Mutating a minibinder against a RidA family protein

Target, a RidA family protein: MTHQAKFSMVDAAPTPVGPFSHAAEADGWVFLTGQMPTHPDDDNAPLPDGIAAQTRRVMDNLIIVLTGLGLTLDHVVSVRIFLTEFKRDYDAMNAVYRSYFAPKPLPARTCIGVTALARDALVEIDFVARRP

Starting binder: GEEEEEDEELLRILEEPANDPEARRRKVRELIRLFRRQGQPAAVQQLEAAERSGSPKFVEAVFQALVRMLREQ

Co-folded model of the target and the binder:
């Protein structure tokens, strides 16, 4: 058998902001695309104001993708977080992010500052998940 | 036992009609209360995300995920 990746779209998840699938999966490893704080039902809606609301929307968008794949936050093993205003926004982003995982063990994580994100977003997050 | 009673309560709630936005919101909140009592934070986070979204498609996706979970136990 070839170990070809399966590419998935989740109907309830936001329209991709670029040319990508919502997820790719191979051998029980599930790679979720980076999510922006876009509205899941209206690609033209303005982004929420501020890093706390944007982080919440991004996490919720990732949960939509997980849900469509039959997964939950308990299956997330690795997280990448990209911030356009790292020094300003890190603590407030973390407060929101932490609320989704406490009190359970935290996934591995990388968090870095970047020059810009699509749609002038303040934050983008992606997940790697593992099927049980 | 307690697990069987909890599964019966979950199924009862999932079978409630949710034909309008108000009924749908009540069903989501009833499920949140159930899963909080059971100490099931991932399910609570899914339902709270669905409630925050205002998306009927996401709410329905969560209901379907819960039905699948009951069937696959």
């Amino acid at each position: 058998m070839t170990h070809q990746a399966k590419f998935s779209m989740v109907d309830a998840a936001p329209t991709p902001v670029g040319p990508f699938s919502h997820a790719a999966e191979a051998d029980g490893w599930v790679f979720l695309t980076g999510q922006m704080p876009t509205h899941p039902d209206d690609d033209n809606a303005p982004l929420p104001d501020g890093i706390a609301a944007q982080t919440r929307r991004v996490m919720d968008n990732l949960i939509i993708v997980l849900t469509g794949l039959g997964l939950t936050l308990d299956h997330v093993v690795s997280v990448r977080i990209f911030l356009t205003e790292f020094k300003r926004d890190y603590d407030a982003m973390n407060a929101v992010y932490r609320s989704y995982f406490a009190p359970k063990p935290l996934p591995a994580r990388t968090c870095i500052g970047v020059t810009a994100l699509a749609r002038d977003a303040l934050v983008e997050i992606d997940f790697v998940a593992r099927r049980p | 036992g307690e697990e069987e009673e909890e599964d019966e309560e979950l199924l009862r709630i999932l079978e409630e009609p949710a034909n309008d936005p108000e009924a749908r919101r009540r069903k989501v909140r009833e499920l949140i209360r159930l899963f909080r009592r059971q100490g099931q934070p991932a399910a609570v986070q899914q339902l709270e995300a669905a409630e925050r979204s205002g998306s009927p498609k996401f709410v329905e996706a969560v209901f379907q995920a819960l039905v699948r979970m009951l069937r696959e136990q």

All structures and outcomes below were predicted by computation, and none was measured in an experiment.

1. The first mutant combined Q46N, A49L, K57S and R68A, and it ranked far lower than the starting design. Originally, binder Gln46 hydrogen-bonded to target Thr67, Ala49 lay against target Asp60 and Ile63, and Lys57 formed a salt bridge with target Asp11. Binder Arg68 only grazed the target. The mutant could not be placed reliably, so no single mutation could be blamed.

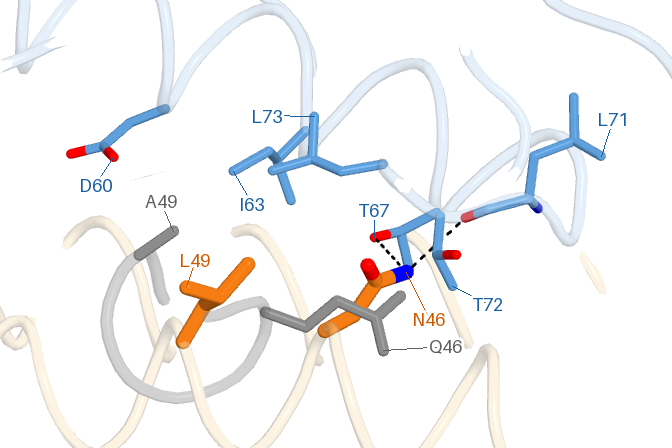
Q46N and A49L near target Asp60, Ile63 and Thr67, with old side chains in gray, new ones in orange and target residues in blue. In every panel, a dashed line is a polar contact in that particular model; the description keeps to bonds found in a majority of the models.

2. R52K, in the binder's third helix, was predicted to bind much worse. Arg52 had formed a salt bridge with target Asp60, hydrogen-bonded to target Tyr100 and rested against target Arg56 despite their like charges. The lysine version gave no dependable complex. Since lysine keeps the charge, arginine's reach and flat, hydrogen-bonding guanidinium group probably mattered too.

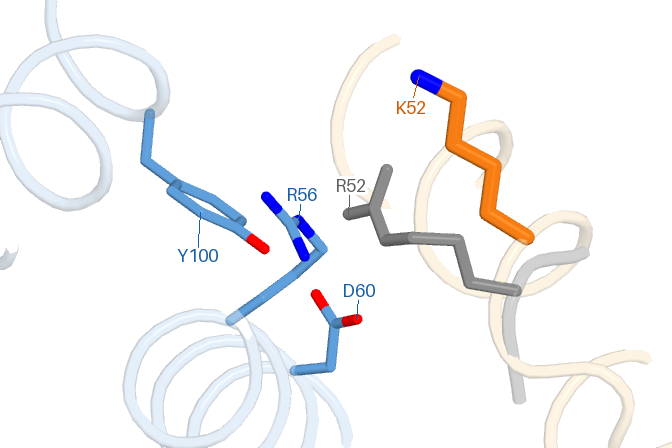
R52K with target Arg56, Asp60 and Tyr100.

3. With E9R, in the first helix, the binder ranked far higher, and this became the best design so far. Neither residue made a steady contact with the target. Elsewhere, binder Gln45 moved its hydrogen bond from the backbone of target Ser99 to that of Tyr100 and stopped packing against Tyr100. That small rearrangement did not explain so large a gain.

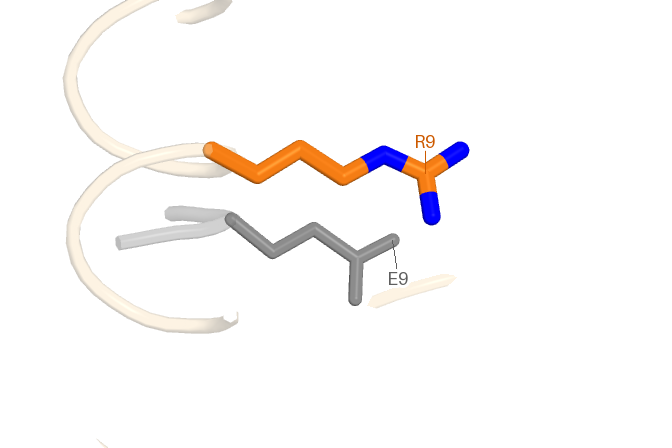
E9R, with no target residue near enough to be drawn.

4. F58H, in the fourth helix, was predicted to bind far worse than the E9R design. Phe58 had packed against target Ile63 and Ile64, and with histidine no trustworthy pose emerged. A polar ring was probably a poor partner for these two hydrophobic side chains.

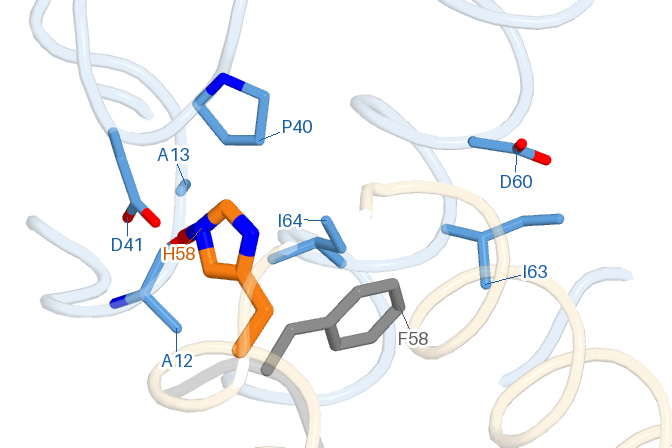
F58H with target Pro40, Ile63, Ile64 and their neighbours.

5. Q46R, S53N, G54N and F58I together ranked lower. Binder Arg46 kept the hydrogen bond to target Thr67, packed against it and also bonded to the backbone of target Leu71. Asn53 reached target Pro40, while Asn54 lacked glycine's faint contact with target Asp41. Ile58 lay against target Pro40 and Ile64, and both it and binder Ala49 were now off target Ile63. The added contacts did not yield a better design, and the cause of the drop remained unclear.

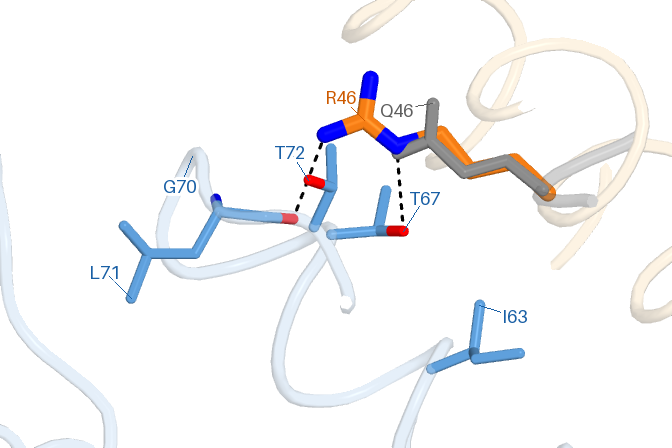
Q46R with target Ile63, Thr67 and Leu71.

6. A61L was predicted to bind better and joined E9R in the best design so far. Alanine at this fourth-helix position had scarcely reached target Thr67, whereas leucine packed against both Thr67 and Gly68. Glycine leaves a helix surface open, and the larger nonpolar side chain probably filled that space.

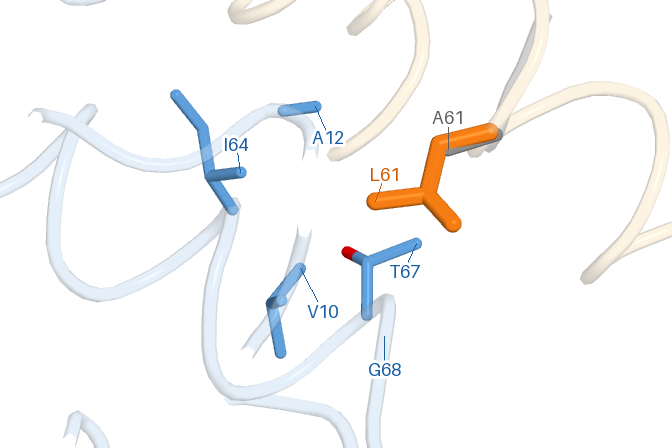
A61L with target Ile64, Thr67 and Gly68.

7. The R52W mutant ranked far below that design. Tryptophan still lay against target Arg56, but the salt bridge to target Asp60 was gone. Removing the like-charge pairing with Arg56 evidently did not make up for losing the acidic partner.

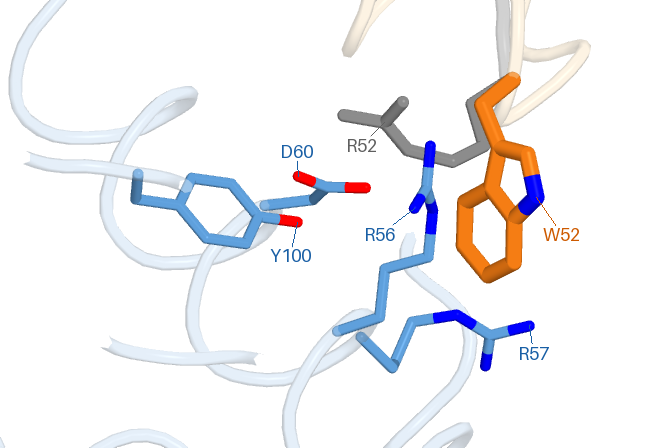
R52W with target Arg56, Asp60 and Tyr100.

8. For K57D, predicted binding was much worse. Lys57, early in the binder's fourth helix, had paired with target Asp11 and packed against target Ala12. The short aspartate only brushed Ala12 and made no salt bridge. It also brought negative charge toward an acidic loop, which likely added to the cost.

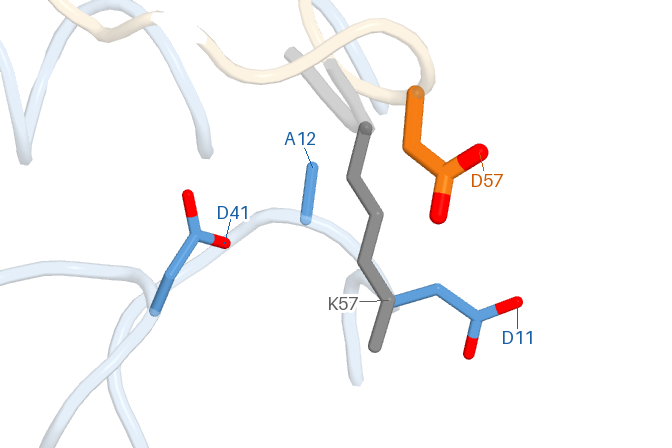
K57D with target Asp11, Ala12 and Asp41.

9. S53A left the ranking about where it was, and the mutation was not kept. Serine, at the end of the binder's third helix, had no steady target contact, and alanine made only a glancing one with target His39. The hydroxyl seemed to contribute little.

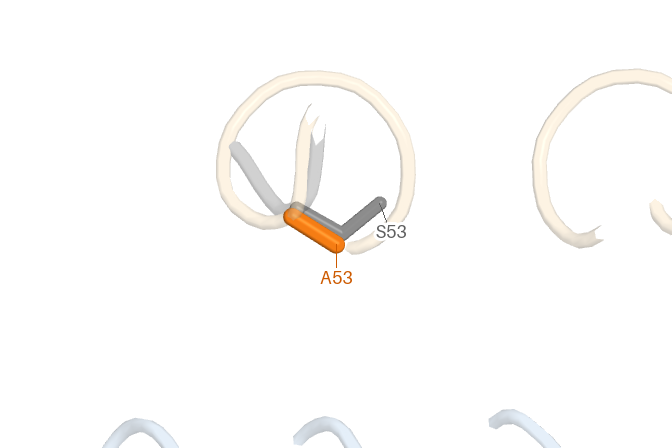
S53A, with no target residue within drawing range.

10. M69Q was predicted to bind about as well as the best design so far, which stayed unchanged. Neither side chain at this fourth-helix position engaged the target steadily, consistent with the lack of effect.

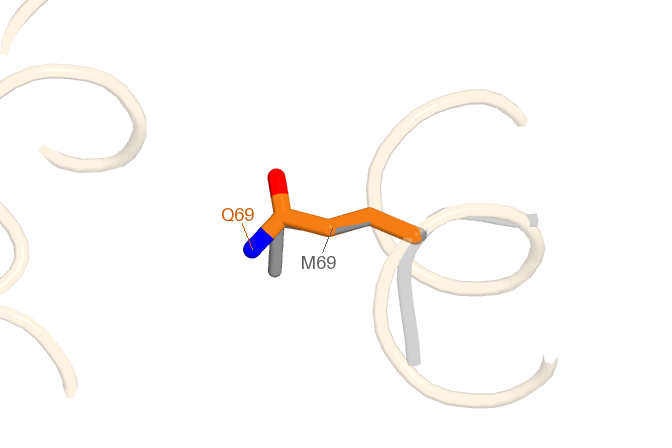
M69Q, shown without target residues because none lies close enough.

11. The combination of G54S, P56L, L61I and A65L ranked much lower. Binder Ser54 brushed target Asp41 as glycine had, but Leu56 lost proline's slight contact with it. Ile61 kept target Thr67 and lost Gly68, while Leu65 packed against target Thr67 and Gly70. Despite some extra packing elsewhere, binder Ser55 lost its hydrogen bond to Asp41 and Phe58 left target Ile63. Replacing glycine and proline may have reshaped the turn between the binder's helices, though no mutant tested that separately.

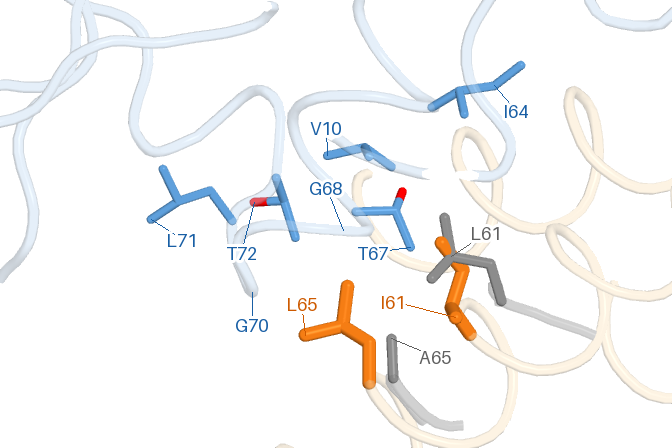
L61I and A65L with target Ile64, Thr67, Gly68 and Gly70.

12. P41H, in the third helix, made no real difference to the ranking and was not adopted. Neither proline nor histidine held a steady contact with the target.

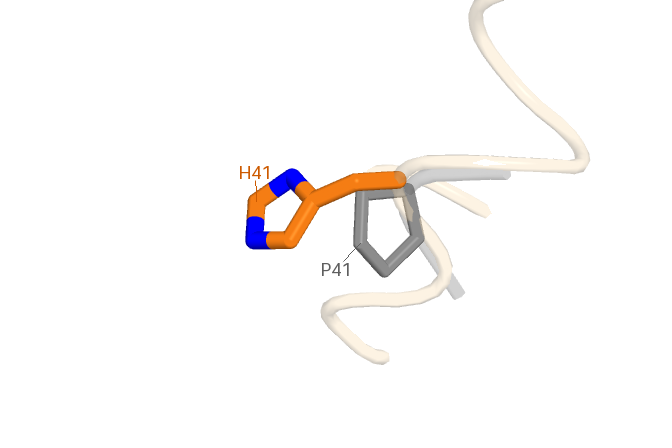
P41H, with no target residue close enough to appear.

13. A mutant carrying A42L, A49M, R52K and P56E was predicted to bind far worse. Binder Leu42 only skimmed target Thr72, where alanine had packed, and Met49 kept alanine's partners, target Asp60 and Ile63. Lys52 and Glu56 had no steady contacts, so the salt bridge to Asp60 vanished. Hydrogen bonds from binder Gln45, Gln46 and Ser55 went too. R52K had been very costly alone, making it the likeliest contributor.

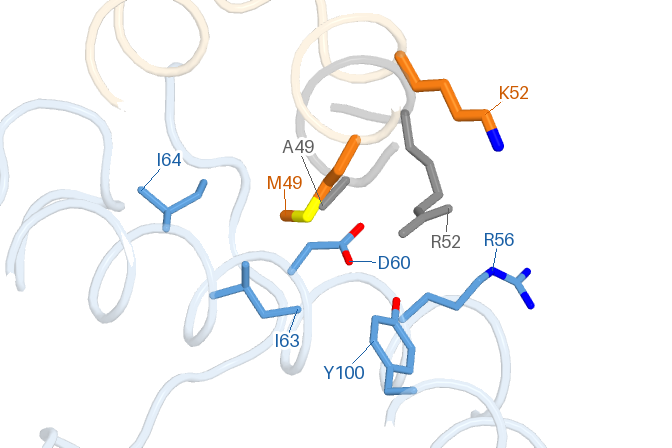
A49M and R52K with target Arg56, Asp60, Ile63 and Tyr100.

14. Together, P41H, Q45L, F58V and V59S ranked higher, and all four were carried into the best design so far. Binder Leu45 packed against target Tyr100, replacing glutamine's backbone hydrogen bond there and its contact with target Leu73. Val58 kept target Ile64 and exchanged Ile63 for Pro40. His41 and Ser59 made no steady contacts. Elsewhere, the backbone of binder Ser53 gained a hydrogen bond to target His39, and Ala49 left Ile63.

P41H had been neutral alone, which pointed toward the other mutations without singling one out. Ile58 had the same partners as Val58 in the lower-ranked mutant 5, so reaching Pro40 was no guarantee of a gain.

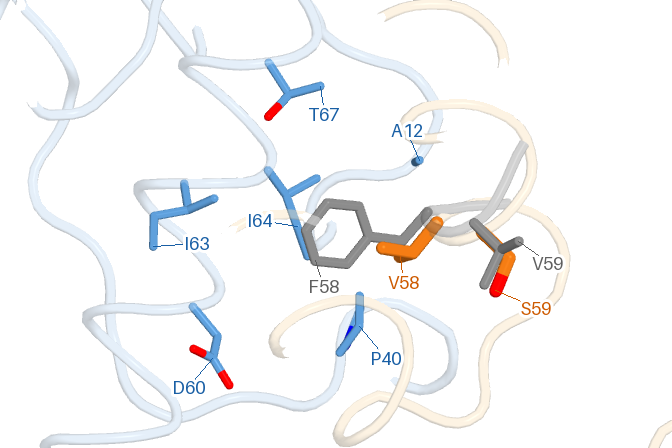
F58V and V59S with target Pro40, Ile63 and Ile64.

15. R52H ranked far lower than this updated design. Arg52 had again been engaging target Arg56, Asp60 and Tyr100, and the histidine mutant could not be positioned with confidence. Histidine is shorter and mostly uncharged at neutral pH, so it probably could not replace the bridge to Asp60.

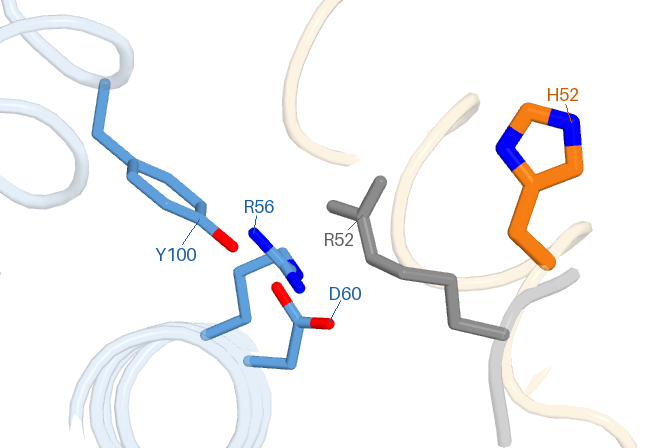
R52H with target Arg56, Asp60 and Tyr100.

16. Predicted binding was much worse with Q46M, A49M, V58T and L61K. Binder Met46 touched target Thr67 without the hydrogen bond, while Met49 spread from target Asp60 onto Ile63 and Ile64. Thr58 lost valine's packing on target Pro40 and Ile64. Lys61 merely grazed Thr67, where leucine had by now covered target Ala12, Ile64, Thr67 and Gly68. Binder His41 reached target Ala102, but the hydrogen bonds from Ser53 and Ser55 disappeared. Polar residues at two nonpolar packing positions were a plausible cause, though their effects were not isolated.

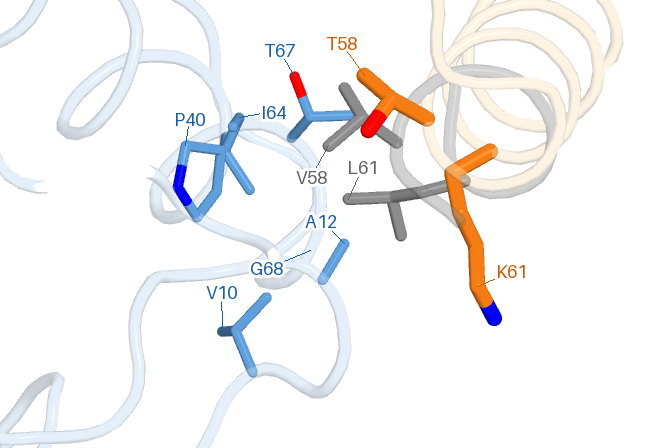
L61K and V58T with target Ala12, Pro40, Ile64, Thr67 and Gly68.

The best design overall was mutant 14, carrying E9R, P41H, Q45L, F58V, V59S and A61L. It ranked far higher than the start and had a confidently predicted interface.

Final binder: GEEEEEDERLLRILEEPANDPEARRRKVRELIRLFRRQGQHAAVLQLEAAERSGSPKVSELVFQALVRMLREQ

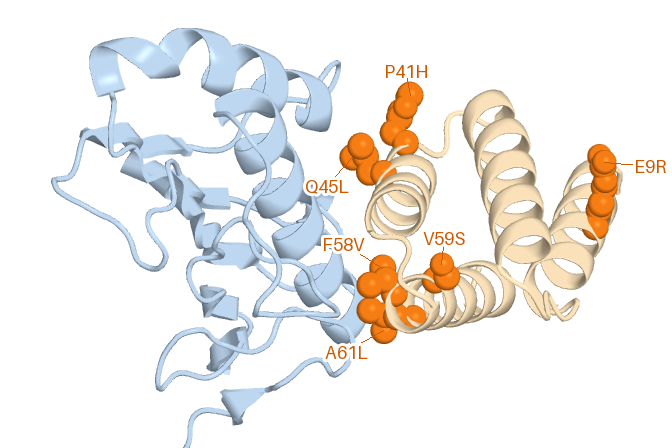
The final complex, with the target in pale blue, the binder in pale orange and side chains that differ from the start as orange spheres.

Against this target, the predictions favored an interface carried by the binder's third and fourth helices and the turn between them. The clearest preference was arginine at binder position 52, facing target Asp60 and Tyr100, where lysine, tryptophan and histidine all ranked far lower. At binder position 57, lysine was strongly favored over aspartate near target Asp11 and Ala12, although only the Ala12 packing remained in the final model.

The predictions also favored nonpolar side chains around target Ile64: valine or phenylalanine at binder position 58, and leucine at 61, reaching Thr67 and Gly68. With less direct support, they favored binder Leu45 against target Tyr100, a small Ala49 against Asp60, and hydrogen bonds from Gln46 to Thr67 and Ser55 to Asp41. Binder Arg9 was strongly favored for reasons the contacts did not reveal. The changes to avoid, on these predictions, were replacing Arg52, putting an acid at 57, and introducing polar side chains at 58 or, less certainly, 61.